Engineer: A glutamine on a target helix meets two of this nanobody's binding loops. The target is the HTH LysR-type domain-containing protein from Mycobacterium kansasii, and numbering runs sequentially along each chain.

Target: MPLSSRMPELASFEIFLAIAQTGSLGGAARELGLTQQAVSKRLAAMEAQVGVTLAARTTRGSQLTPAGVVVAEWAARLLDVASEVDAGLGALRKEGRERIKVVASQTIAEQLMPHWLLSLQDAARRRGDSAPR

Starting nanobody: QVQLVESGGGSVQPGGSLRLSCVVSGYSILIFTIGWFRQVPGKGLEWVSGIRPSRGTTYYADSVKGRFTISQDNAKNTVYLQMNSLKPEDTAMYYCAAGSRYSRDSDEYLYWGKGTQVTVSS

Computed backbone of the complex, before any changes:
Amino acid sequence: MPLSSRMPELASFEIFLAIAQTGSLGGAARELGLTQQAVSKRLAAMEAQVGVTLAARTTRGSQLTPAGVVVAEWAARLLDVASEVDAGLGALRKEGRERIKVVASQTIAEQLMPHWLLSLQDAARRRGDSAPR
Amino acid sequence: QVQLVESGGGSVQPGGSLRLSCVVSGYSILIFTIGWFRQVPGKGLEWVSGIRPSRGTTYYADSVKGRFTISQDNAKNTVYLQMNSLKPEDTAMYYCAAGSRYSRDSDEYLYWGKGTQVTVSS
């Protein structure tokens, strides 16, 4: 079964969790390198999408509603798993680039390299100039 | 408003054990990473141990590995630091701190307790 259209994007959970952790829209904005206006807009959109109010603004910051407390706990677990996947995807891209290096260094020594091996390497190097790190 | 209160400090002989508690109020420990830091008077803060309660992932400084164990009790919203085989070098004020992510840098932590003293006298 696919997730419902009321399920927010991961970015929305990330912003909401930062609001919960820092206690303010401004704190979340600083943590994430966003403007406070962008944080506020995303929170409002998330609340509209899920259909419940998650945080209320006060003169000194933001306070979570009871629903917001529950959602923040869910967000924490969800983002922990998402971070593992993101790191794993990064590792897969690095492995693909290393296979491209092996094929490139062997091309001079093996003038008739098997075409099947080259096609695997070609798929991995569609990105030619991948970022470092 | 998030508040952290440490307890369980005291005086013990070398080789002894203590269990520190960090009780968190305001929000669930599940939304934070909790770290333990210690400070000897006149020196900077030293990171000791950390836990990510939502995952249960634990971290230790090399100087305490194998002797200290960090754990959690979600129902009590509490993080513990079990300190075994204590040495005089472990004498310090111990602080718990809550932040958004794992870090050994005390500047990355948002909320701090007032500390609990641990004294290991030979």

What surrounds that glutamine?

Analyst: It is the target's Gln21, and it shares the site with nonpolar Leu17, Ala20 and Ala72 and acidic Glu31, Glu73 and Asp80. All the structures and binding effects here come from computation, not measurement.

Engineer: Round one: tell me if F32L in the binder's CDR1 compromises binding.

Analyst: Yes, predicted binding suffers badly. Phe32 rests against the target's Gln21, while the leucine variant has no reliably placed complex, so contacts cannot explain the loss. The start remains the working design.

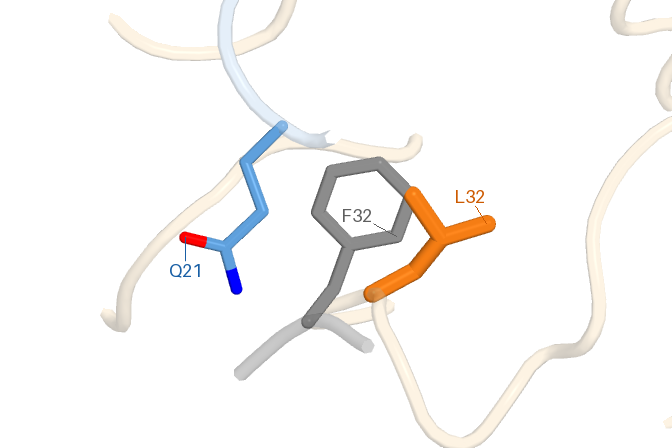
F32L beside target Gln21, with the old side chain gray, the new one orange and target residues blue. In every panel, a dashed line is a polar contact in that particular model; the description keeps to bonds found in a majority of the models.

Engineer: Rank R52Y, in CDR2, against the working design.

Analyst: The working design is predicted to bind more strongly. Arg52 forms a salt bridge with the target's Asp80, which neutral tyrosine only grazes, so the missing charge probably matters. Hydrogen bonds to target Glu73 and Thr22 also disappear.

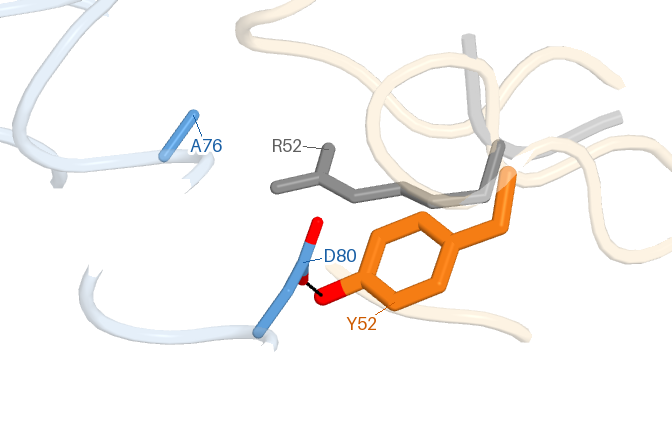
R52Y near target Ala76 and Asp80.

Engineer: Your verdict on I31F with S100Q: tighter, looser or the same?

Analyst: Much looser, by prediction. In CDR1, Ile31 nestles among the target's Leu17, Ala20, Gln21, Ala72 and Glu73; in CDR3, Ser100 hydrogen-bonds to target Glu31. The variant cannot be placed with confidence. Phenylalanine may crowd that pocket, but neither edit can be blamed alone.

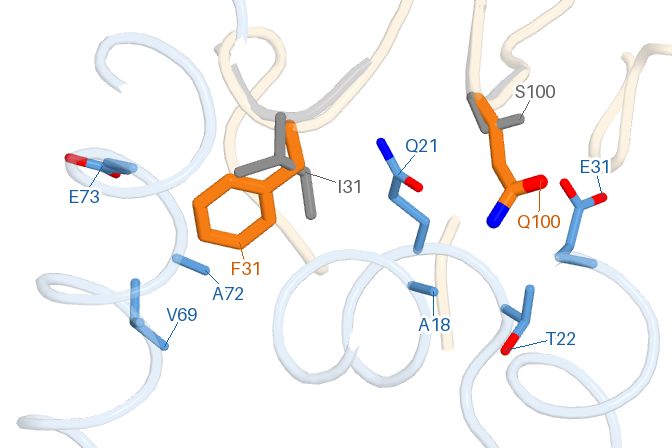
I31F and S100Q laid onto the earlier design's pose, near target Gln21, Glu31, Ala72 and Glu73.

Engineer: Give me a call on Y27I with L110R: keep, cut or indifferent?

Analyst: Keep both; modelled binding improves. In CDR1, Tyr27 lies against the target's Leu64 and hydrogen-bonds to its backbone, whereas Ile27 just brushes target Ala20 and Gln21. In CDR3, Leu110 contacts target Gln21 and Thr22, and Arg110 retains only Thr22. A positive charge may suit this acidic site, but these contacts don't explain the gain, and the credit belongs to the pair.

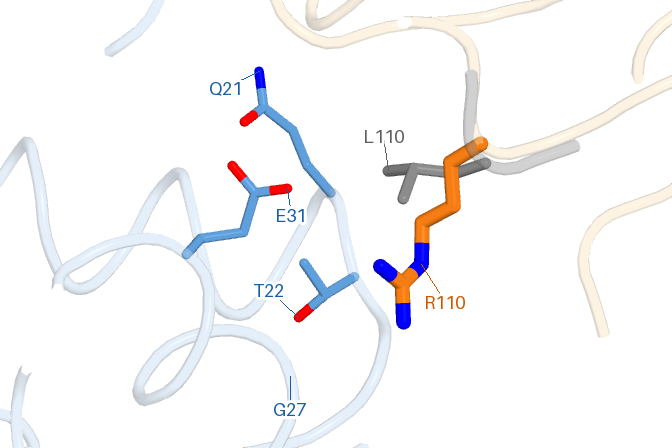
L110R near target Gln21, Thr22, Gly27 and Glu31.

Engineer: Would R110S bind more weakly than this new working design, or more strongly?

Analyst: More weakly, the prediction says. Serine still meets the target's Thr22, but the binder's Tyr111 loses its hydrogen bonds to the backbone of target Gln21 and Thr22, and binder Glu108 sits near the like-charged target Glu31. Those changes may outweigh the packing gained elsewhere.

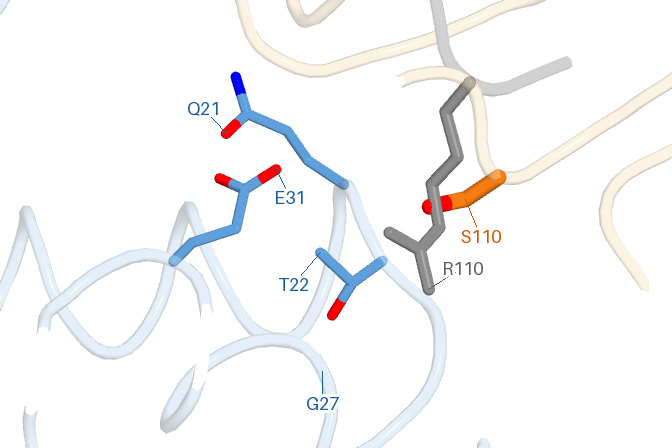
R110S near target Gln21, Thr22, Gly27 and Glu31.

Engineer: Does R55N, in CDR2, compromise binding?

Analyst: No, it strengthens predicted binding and joins the working design. Arg55 starts out with a salt bridge to the target's Glu84, but by this round only leans on target Asp80. Asparagine hydrogen-bonds to that aspartate, and the binder's Ser54 gains contact with target Ala76. The shorter polar side chain seems to fit more closely against this helix.

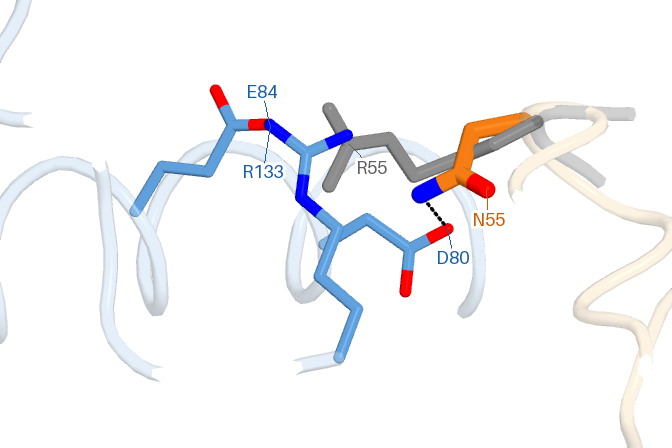
R55N with target Asp80, Glu84 and Arg133.

Engineer: Which binds more strongly, R52F or the working design?

Analyst: The working design, by a wide computed margin. Phenylalanine hardly reaches the target's Asp80 and cannot replace arginine's salt bridge. Binder Ser54 also loses its hold on target Ala76 and Asp80, and binder Arg101 its bridge to target Glu31. Both aromatic replacements fare worse, suggesting that position 52 needs its charge.

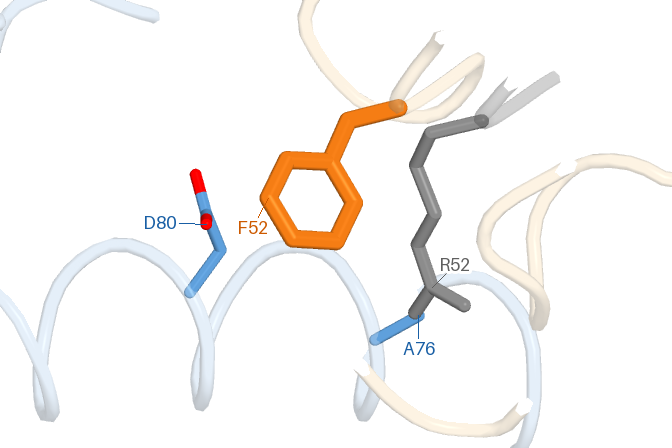
R52F near target Ala76 and Asp80.

Engineer: F32L on the current working design: tighter, looser or the same?

Analyst: Tighter, as modelled, so it carries forward. Leucine makes less contact with the target's Gln21 than phenylalanine does, while the binder's Ile27 now settles against that glutamine. Binder Arg52 loses packing against target Asp80 but keeps the salt bridge. The same edit is heavily penalized in round one, so its effect depends on the intervening edits. Leucine may leave room for Ile27, though nothing isolates that pairing.

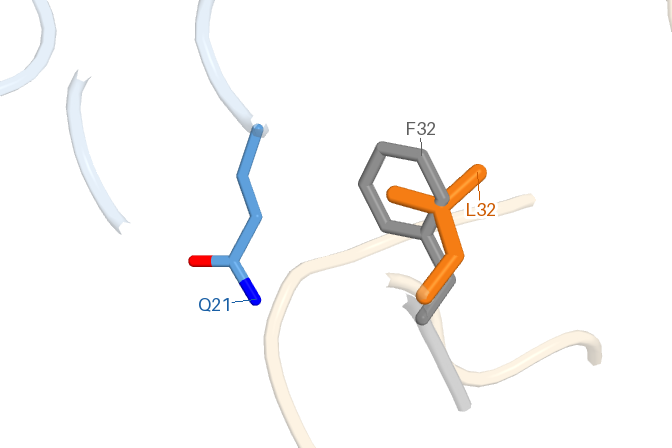
F32L beside target Gln21.

Engineer: Your call on I31M: keep, cut or indifferent?

Analyst: Cut; predicted binding worsens sharply. Methionine keeps the backbone hydrogen bond to the target's Gln21 and still meets its Leu17, Ala72 and Glu73, but trades packing against target Ala20 and Gln21 for Val69. Branched isoleucine probably fills this pocket better than a longer, flexible chain, even though both are hydrophobic.

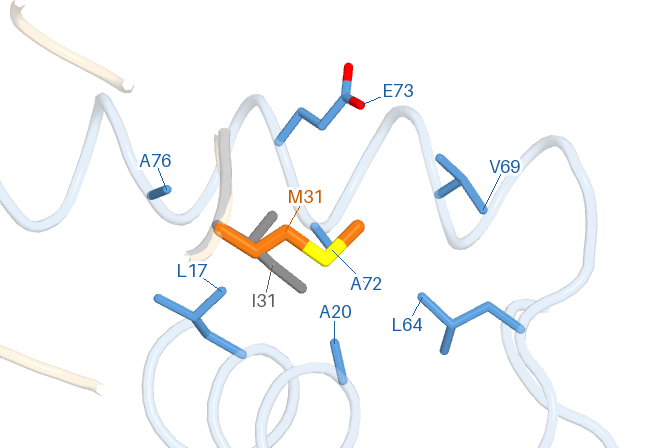
I31M among target Leu17, Ala20, Val69, Ala72 and Glu73.

Engineer: Would S100K with R110L bind more weakly or more strongly?

Analyst: Probably neither; the predictions are roughly equal, and the working design stands. By now Ser100 hydrogen-bonds to the target's Gln21 and Glu31, and binder Arg110 has a salt bridge to that glutamate. Leu110 keeps contact with target Thr22 but loses the bridge, while Lys100 lies against both of serine's partners and forms its own bridge to Glu31. One positive charge may be standing in for the other.

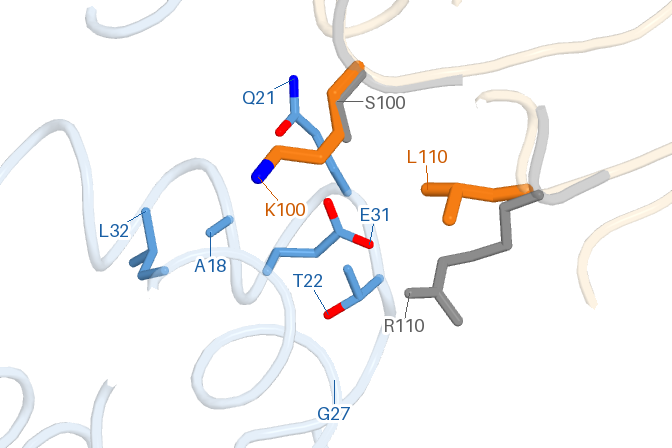
S100K and R110L near target Gln21, Thr22 and Glu31.

Engineer: Tell me if S54E compromises binding.

Analyst: Yes, the computed loss is large. Ser54 sits against the target's Ala76 and hydrogen-bonds to its Asp80. The variant has no dependable binding geometry, but a larger, negative side chain would plausibly crowd the helix and repel the aspartate.

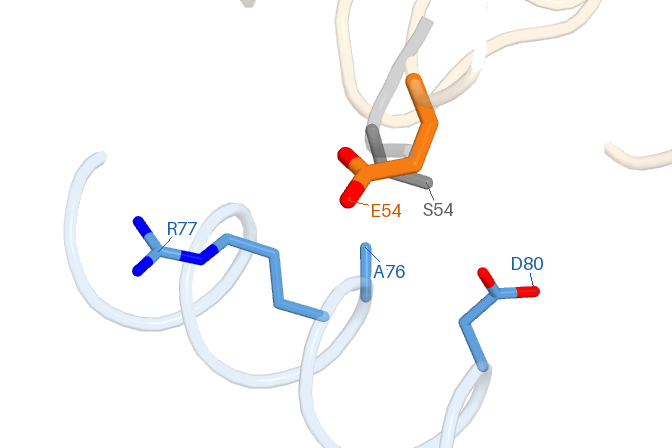
S54E near target Ala76, Arg77 and Asp80.

Engineer: Rank L30W with S54Q against the working design.

Analyst: The working design is expected to bind far more strongly. Its Leu30 rests on the target's Glu73, and its Ser54 fits beside target Ala76 and Asp80. With both enlarged, the binder's placement becomes uncertain. Too much bulk along one helix is a reasonable guess, but either edit could be responsible.

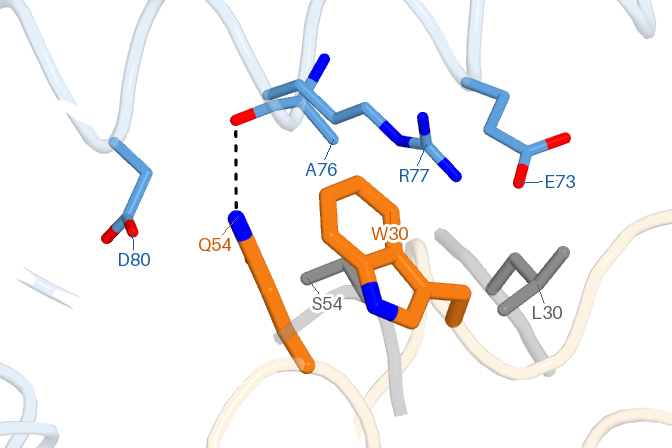
L30W and S54Q near target Glu73, Ala76, Arg77 and Asp80.

Engineer: A verdict on S100A: tighter, looser or the same?

Analyst: About the same in the prediction, so serine stays. Alanine gives up the hydrogen bonds to the target's Gln21 and Glu31 and only skims the glutamine. Those bonds apparently add little, perhaps because water can satisfy the same groups.

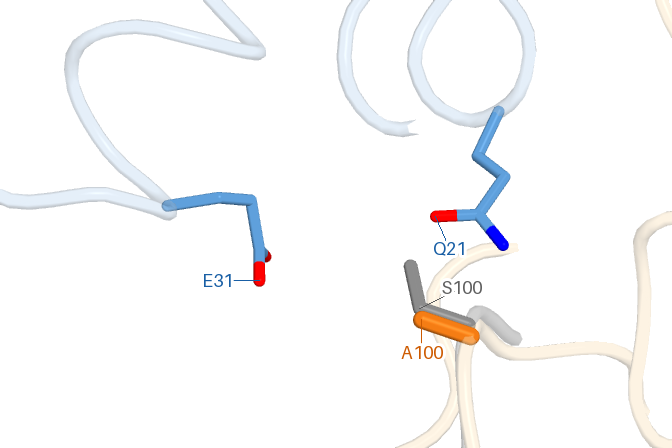
S100A near target Gln21 and Glu31.

Engineer: Keep, cut or indifferent on R101L, in CDR3?

Analyst: Cut; modelled binding falls steeply. Arg101 forms a salt bridge with the target's Glu31, whereas leucine finds no lasting contact with the target. This charge pair seems to matter much more than the neighboring serine's hydrogen bond to the same glutamate.

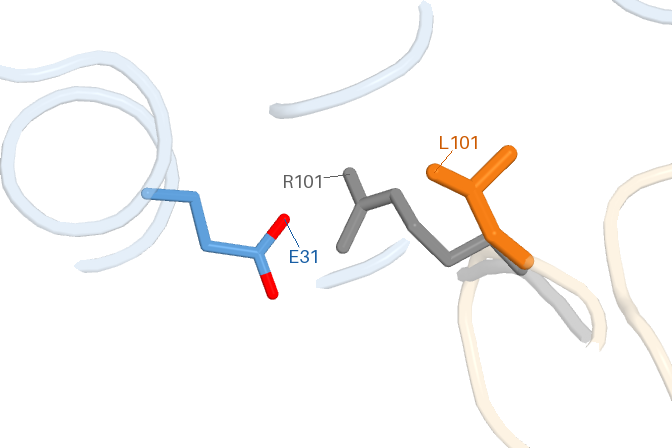
R101L beside target Glu31.

Engineer: Would L32I bind more weakly than the working design, or more strongly?

Analyst: Weaker binding is expected. Both isomers make only glancing contact with the target's Gln21, though the binder's Ser54 loses its contact with target Ala76. Branching nearer the backbone might shift the loops, but the local contacts don't explain the result.

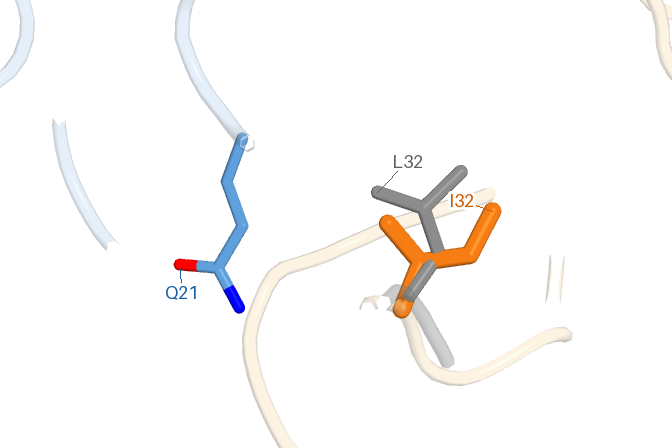
L32I beside target Gln21.

Engineer: Does R110T compromise binding?

Analyst: Yes, predicted binding weakens. Arg110 lies against the target's Thr22 and bridges to its Glu31, while threonine holds neither consistently. Since serine also loses ground here, and leucine is tolerated alongside binder Lys100, reach and a nearby positive charge may both count.

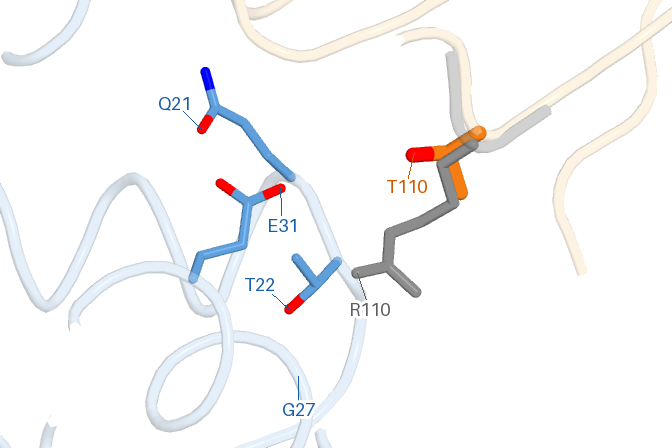
R110T near target Gln21, Thr22, Gly27 and Glu31.

Engineer: Which design comes out best overall?

Analyst: The one carrying Y27I, F32L, R55N and L110R. It is predicted to bind far better than the start, with a confidently modelled interface.

Its sequence: QVQLVESGGGSVQPGGSLRLSCVVSGISILILTIGWFRQVPGKGLEWVSGIRPSNGTTYYADSVKGRFTISQDNAKNTVYLQMNSLKPEDTAMYYCAAGSRYSRDSDEYRYWGKGTQVTVSS

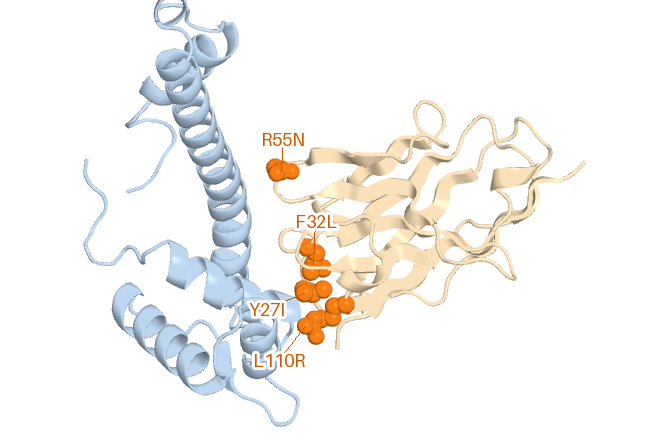
The whole final complex, with the target pale blue, the binder pale orange and side chains that differ from the start as orange spheres.

Engineer: So what does this target want from a binder?

Analyst: The predictions favor a closely fitted hydrophobic anchor flanked by partners for the target's acids. In CDR1, that anchor is Ile31, in the pocket around target Leu17, Ala20, Gln21 and Ala72. Binder Ser28 and Leu30 meet target Glu73, though neither is tested alone. Binder Ile27 rests on target Gln21, and leucine at binder position 32 helps only with the earlier edits in place.

In CDR2, they favor surrounding the target's Asp80 with positive Arg52, small Ser54 and hydrogen-bonding Asn55. In CDR3, they favor long, positive side chains facing target Glu31, namely Arg101 and Arg110, with Lys100 plus Leu110 about as good. The binder's Tyr111 holds the backbone of target Gln21 and Thr22, while binder position 100 also tolerates alanine.

They disfavor methionine at binder position 31, isoleucine at 32, aromatics at 52, glutamate at 54, added bulk at 30 and 54 together, leucine at 101 and short polar side chains at 110.